Editing a Minibinder Against an ABM Domain-Containing Protein

The target is an ABM domain-containing protein, and the sequence used may be one domain of it.
Target sequence: MHAVFRRYEGVTDPAEAGRRVNEGFVPLIQQVPGFVAYYWVDAGGGVMVSTSIFQDPAGAEESTQRAGGFVRDRLAELLPNPPQVTAGEVVAQA
Starting binder sequence: GKLRFEFKFEIPEKDKEKIRELVKEAKKAKGAGARIEAIFAVLWILMRAAKDEETKKDIDEVYDLIEEGFDVSAESEGDNVTITLEKN

The two are predicted to dock like this:
Amino acid sequence: MHAVFRRYEGVTDPAEAGRRVNEGFVPLIQQVPGFVAYYWVDAGGGVMVSTSIFQDPAGAEESTQRAGGFVRDRLAELLPNPPQVTAGEVVAQA
Amino acid sequence: GKLRFEFKFEIPEKDKEKIRELVKEAKKAKGAGARIEAIFAVLWILMRAAKDEETKKDIDEVYDLIEEGFDVSAESEGDNVTITLEKN
């Protein structure tokens, strides 16, 4: 199982970012083979963290390829900085 | 074949250094996913700094080619970034 975390800073409108993700990105990522779960977290202070979980790295790679256009078209104006990305194997879960 | 996009930019030195670091990350990335993430971060900085429509159009085309599944790589030299895409 593979997880990708993306940390965004400087976000001024987390509610609107969340709405756009719910409307446009969630349907897209759910169609990627091996999809398990997706969460966007409003951590406050302009910080948002997304979590993408896939059965294996191939699905995570495909979701990244598909996400670029959505982020460019619908999110980039709300996300002033590129994310810090952390990804790896899930070694413990519930 | 191969498609090449060259971007020369006038941006803060801190952002230039970040682009150079991201290009290095893309070159040593293990797997296309990590390489694409680093290159998307480069495109983000370039789009944020872009002042002309032709540059923005070129950046948009790179995004589209990556979404279509082209293999992507990046090189940097001085104030230039070259992004190369190839269909396999």
The structures and outcomes described here were all computed; no experiment has tested any of them.

1. The first design carried the swap Y63E, on helix 3 of the binder. Checked in silico against the starting design, it looked like a binder downgrade. In the model, Y63 had lain against the target's helical residues G68 and R72, whereas E63 could not be placed with confidence. Glutamate lacks tyrosine's broad aromatic surface, which is probably what this spot lost. A negative charge near R72 might have seemed attractive, but the binder's D60 and D64 already paired with that arginine. The starting sequence remained the working design.

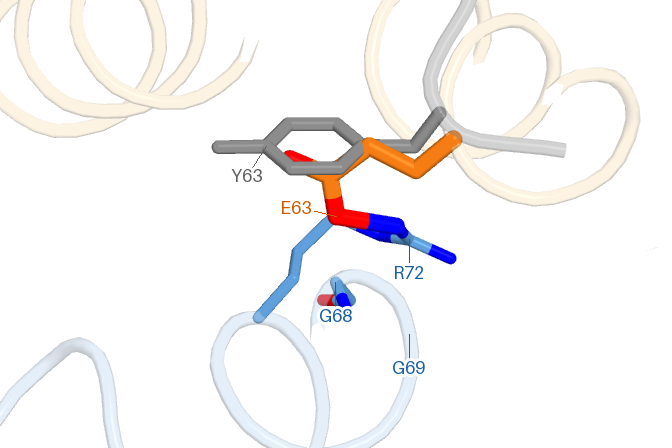
Close-up of the binder swap Y63E, with the old side chain in gray, the new one in orange and target residues G68, G69 and R72 in blue. Throughout, dashed lines are the polar contacts of just the one model drawn; a bond that most other predictions lack is treated as absent in the text.

2. The next design tested A32K, on helix 2 of the binder. Scoring against the target placed it level with the working design in predicted binding. A32 had rested on the target's E61; K32 made only light contact with E61 and Q65. Lysine carries a positive charge that could in principle suit the acidic E61, but no salt bridge appeared in the model, which may be why nothing was gained. The swap was not kept.

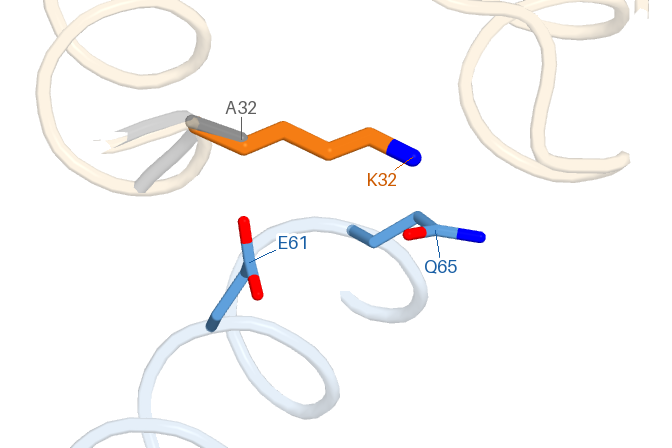
Close-up of the binder swap A32K beside target residues E61 and Q65.

3. The same position was then given the swap A32G. Due to this change, the predicted interaction was essentially undisturbed. Glycine has no side chain beyond a hydrogen, so the contact with the target's E61 thinned to a light touch. Alanine's small methyl group therefore seems to have contributed little here that the prediction could register. A32 stayed in the working design.

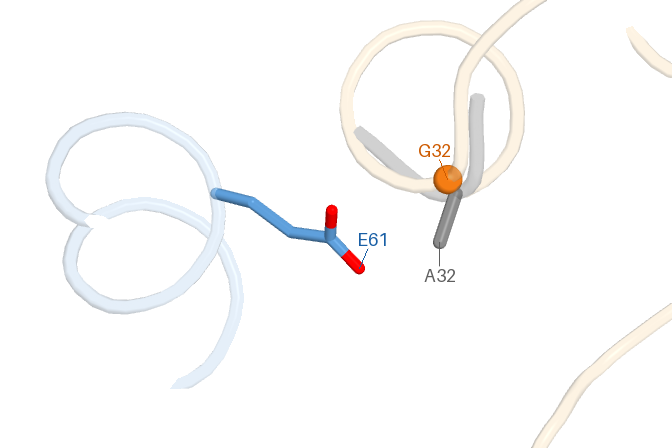
Close-up of the binder swap A32G beside target residue E61.

4. Further along helix 2, the design A41G removed another methyl group. Checked in silico, it looked like a wash in predicted binding. A41 had packed against P82 in a loop of the target, and G41 only grazed it. Nearby, the binder's E37 gained packing on the target's R6 but lost its hydrogen bond to T64. These small changes may simply have offset one another. A41 was retained.

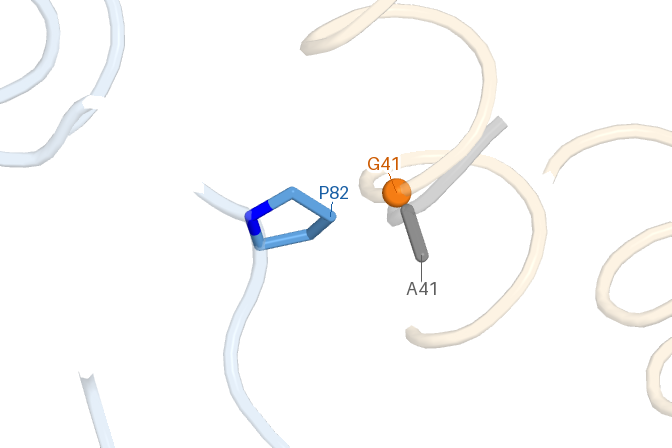
Close-up of the binder swap A41G beside target residue P82.

5. Attention moved to helix 3 with the design I66Y. Scoring against the target placed it far below the working design in predicted binding. I66 had made just a glancing contact with the target's Q65, yet Y66 had no reliable modelled position at all. Tyrosine is larger than isoleucine and carries a polar hydroxyl, so the likeliest inference is that this site could not accommodate it. A residue with few target contacts can still be sensitive to replacement. I66 stayed.

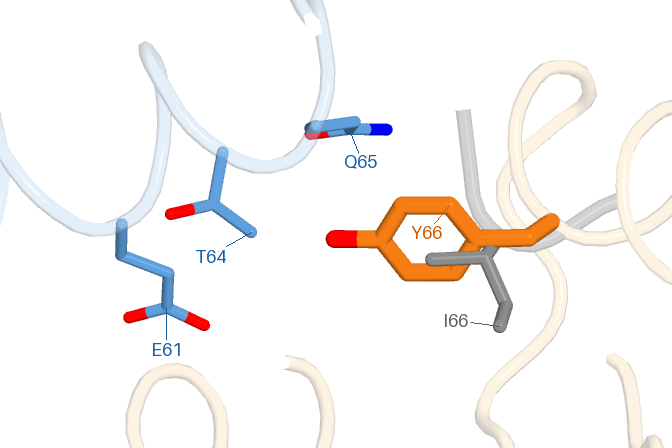
Close-up of the binder swap I66Y beside target residues E61, T64 and Q65.

6. The next design made the swap E37D on helix 2, shortening an acidic side chain by one carbon. Due to this change, the interaction was predicted to be reinforced. E37 had formed a salt bridge with the target's R6, hydrogen-bonded to T64, and packed on T64 and V85. D37 kept the salt bridge and the packing on V85 but lost both contacts with T64. The shorter list does not explain the gain; it shows only that the charge pairing survived. E37D was carried forward into the working design.

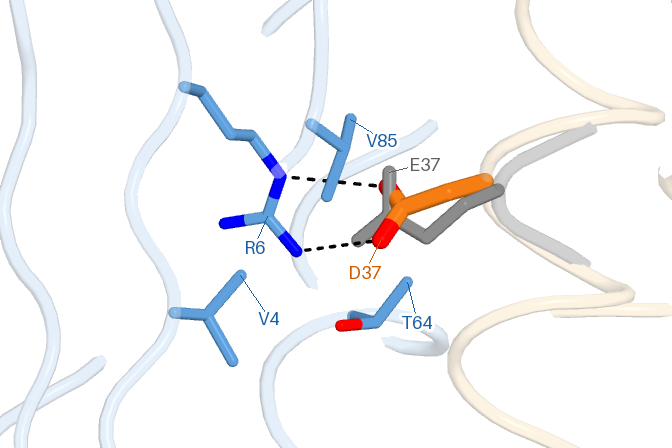
Close-up of the binder swap E37D beside target residues V4, R6, T64 and V85.

7. Position 32 was revisited with A32M, a longer, nonpolar side chain. Checked in silico against the new working design, it looked like a wash. M32 packed on the target's E61, just as A32 had. The added length brought no further target contact, and an acidic residue offers little to a nonpolar chain, which may be why the prediction did not move. Alanine was kept.

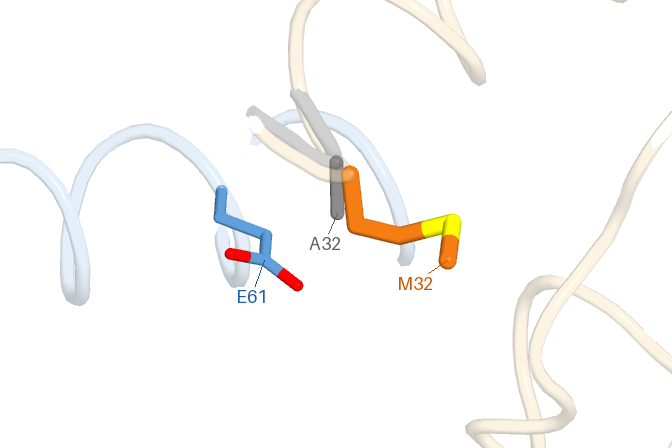
Close-up of the binder swap A32M beside target residue E61.

8. Two helix 3 swaps came together in the next design, D60E and L65A. Scoring against the target placed the pair below the working design in predicted binding. D60 had made a salt bridge with the target's R72 and a hydrogen bond to it through the binder's own backbone. E60 kept the negative charge but only packed against R72. L65 had no steady target contact before the change, and neither did A65. The lost polar contacts are a plausible cause, but the pairing leaves the two swaps' effects unseparated. Neither was kept.

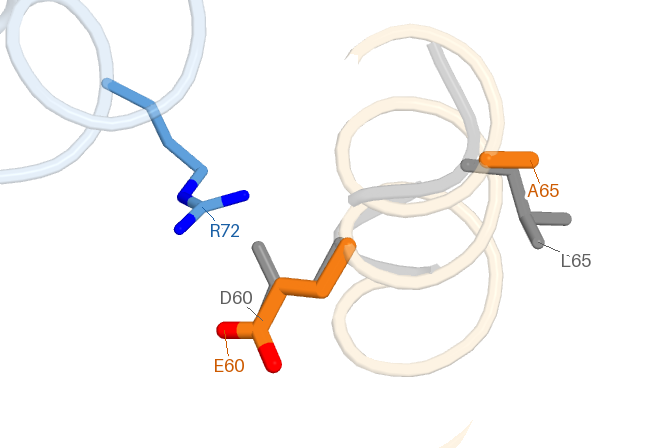
Close-up of the binder swaps D60E and L65A beside target residue R72.

9. Another pair followed: W44M on helix 2 and N80S on strand 3 of the binder. Due to these swaps, the interaction was predicted to be reinforced. W44 had packed on the target's Y8, V71, L79, N81, P82 and P83, and its side chain had hydrogen-bonded to the backbone of L79. M44 was left packing on P82 alone. The binder's residue 80 had no steady target contact in either form. The contacts lost at position 44 do not explain the improvement, and neither swap can be given the credit. Both entered the working design.

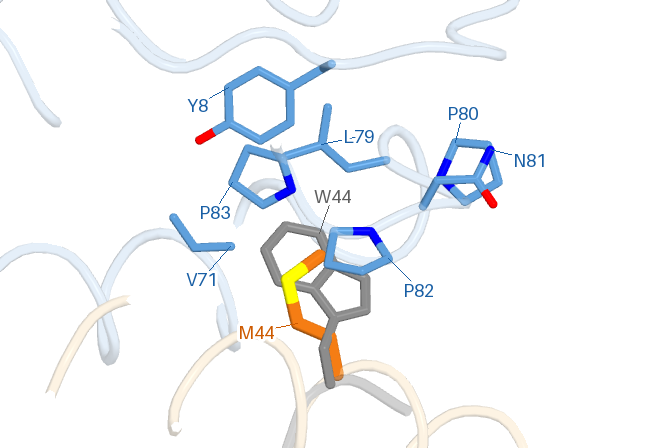
Close-up of the binder swap W44M beside target residues Y8, V71, L79, P80, N81, P82 and P83.

10. The design E67Y changed an acidic residue on helix 3 to an aromatic one. Checked in silico, it looked like a binder downgrade. E67 had lightly touched the target's Q65, R66 and G69; Y67 packed more firmly, but on R66 alone. The swap gave up a negative charge beside a positive arginine, and tyrosine's bulk may also have suited the site poorly. One firmer contact did not make up the difference. E67 remained for the time being.

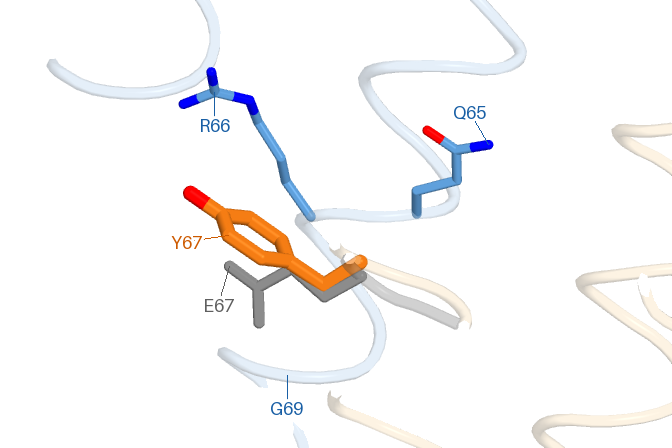
Close-up of the binder swap E67Y beside target residues Q65, R66 and G69.

11. On helix 2, the design G33Y put a large aromatic side chain where there had been none. Scoring against the target placed it below the working design in predicted binding. G33 had only brushed the target's E61 and T64. Y33 hydrogen-bonded to H2 and packed on H2, V4, A60, E61, T64 and A87. So many new contacts would suggest a gain, and they do not explain the loss; one possibility is that fitting such a bulky group carried a cost the contacts do not show. G33 was kept.

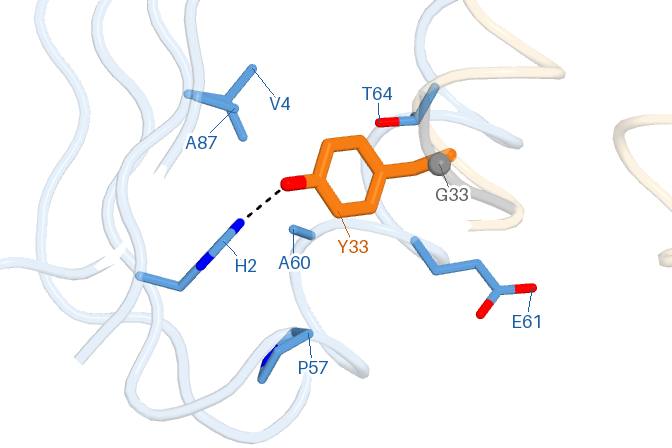
Close-up of the binder swap G33Y beside target residues H2, V4, P57, A60, E61, T64 and A87.

12. Position 67 was tried again with E67L. Due to this swap, the interaction was predicted to be reinforced. L67 packed on the target's Q65 and G69, where E67 had made only light contacts, and the touch on R66 disappeared. Elsewhere on the binder, D37 gained packing on T64 and M44 on V71, while F40 shifted its packing from T64 to Q65. Leucine is nonpolar and less bulky than tyrosine, which may be why it suited this position when tyrosine did not. E67L joined the working design.

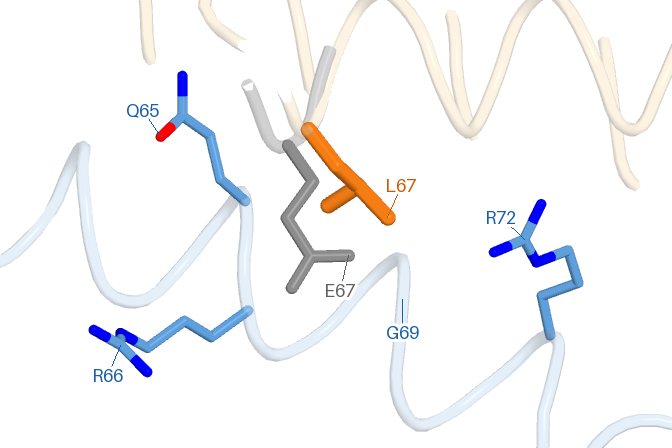
Close-up of the binder swap E67L beside target residues Q65, R66, G69 and R72.

13. The design D37N replaced the helix 2 aspartate with its uncharged, similarly sized relative. Checked in silico, it looked like a severe binder downgrade. D37 had formed a salt bridge with the target's R6 and packed on T64 and V85. N37 kept a hydrogen bond to R6 and the packing on V85, but the packing on T64 was gone, as was A32's on E61. Because size barely changed, the missing negative charge is the likeliest reason. D37 was retained.

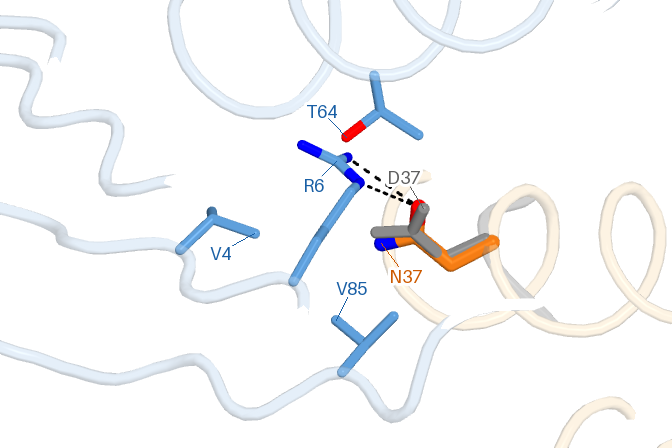
Close-up of the binder swap D37N beside target residues V4, R6, T64 and V85.

14. Neighboring helix 2 positions changed together in the design I36S and D37Y. Scoring against the target placed it far below the working design in predicted binding. I36 had packed on the target's T64 and Q65, and D37 had bridged to R6 while packing on T64 and V85. Neither S36 nor Y37 settled into a dependable modelled position. The swaps removed a nonpolar side chain and a negative charge at once, and either loss could plausibly have hurt; their shares cannot be separated. Both original residues stayed.

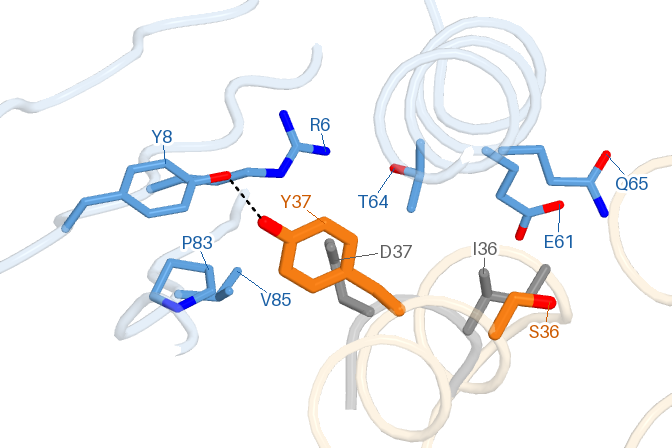
Close-up of the binder swaps I36S and D37Y beside target residues R6, Y8, E61, T64, Q65, P83 and V85.

15. Position 66 on helix 3 was tested again with I66V. Due to this swap, the predicted interaction was essentially undisturbed. V66 made the same light contact with the target's Q65 that I66 had made. Valine is slightly smaller than isoleucine and equally nonpolar, so the site's character was probably preserved. Isoleucine was kept.

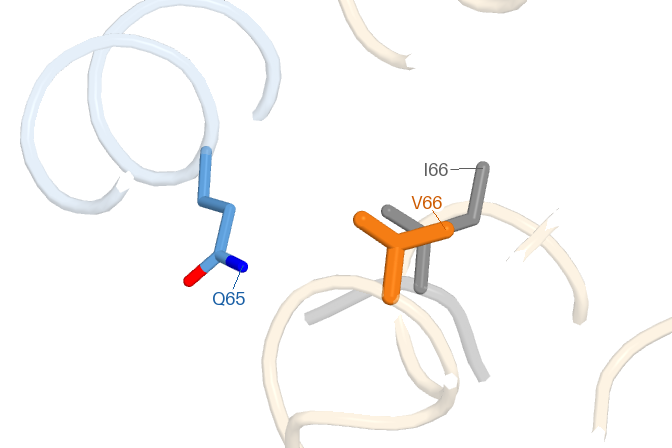
Close-up of the binder swap I66V beside target residue Q65.

16. The design A41Y returned to helix 2, putting an aromatic side chain opposite the target's proline-rich loop. Checked in silico, it looked like a severe binder downgrade. A41 had only skimmed P82, while Y41 hydrogen-bonded to Y8 and packed on P82 and P83. Yet A32 lost its packing on E61, and D37 lost its packing on V85. Tyrosine's bulk may have disturbed those neighbors, at a cost greater than the new contacts repaid. A41 stayed.

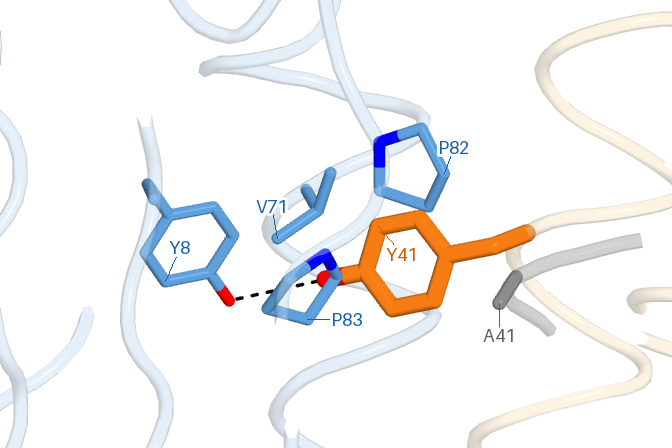
Close-up of the binder swap A41Y beside target residues Y8, V71, P82 and P83.

The best design overall was therefore the one established by E67L, which also carried E37D, W44M and N80S. It was predicted to bind far better than the starting design.
Final binder sequence: GKLRFEFKFEIPEKDKEKIRELVKEAKKAKGAGARIDAIFAVLMILMRAAKDEETKKDIDEVYDLILEGFDVSAESEGDSVTITLEKN

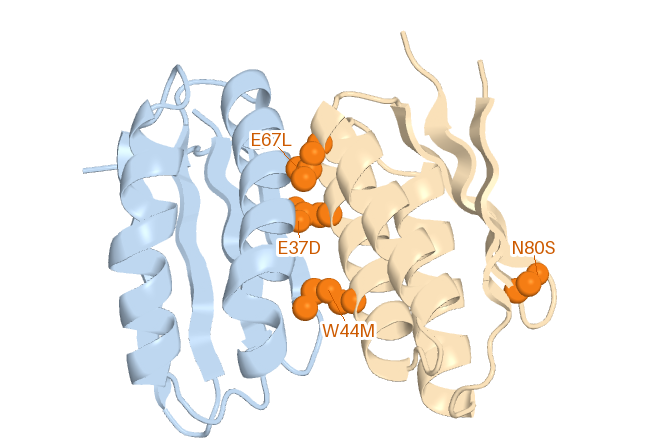
The whole final complex, with the target in pale blue, the binder in pale orange and the side chains that differ from the start as orange spheres.

What the predictions favor for this target is a two-helix face with a few well-placed charges and modest nonpolar side chains. On binder helix 2, position 37 should be acidic to pair with the target's R6: aspartate was preferred to glutamate, and asparagine fared far worse. On helix 3, D60 and D64 both pair with R72. Keeping aspartate at 60 is prudent, though its longer relative was tried only alongside L65A, and D64 was never varied. Y63 supplies an aromatic surface near R72 that glutamate could not replace.

Nonpolar contacts fill in the rest. Leucine was favored at position 67, against Q65 and G69, over both glutamate and tyrosine. I36, F40 and I45 pack on the target's helix and loop, but only I36 was changed, and never alone. Methionine at 44 is acceptable beside V71 and P82, though its benefit cannot be separated from that of N80S. R48 hydrogen-bonds to N81 and to the backbone of P80, and was not tested.

The main thing to avoid is bulk where the binder is small or closely fitted. Tyrosine was unfavorable at 33, 41 and 66, even where it added contacts, while valine at 66 and glycine at 41 changed little. Position 32 tolerated lysine, glycine and methionine alike, so it offers little leverage. More contacts did not reliably mean a better prediction, so a longer contact list is not by itself a reason to prefer a swap.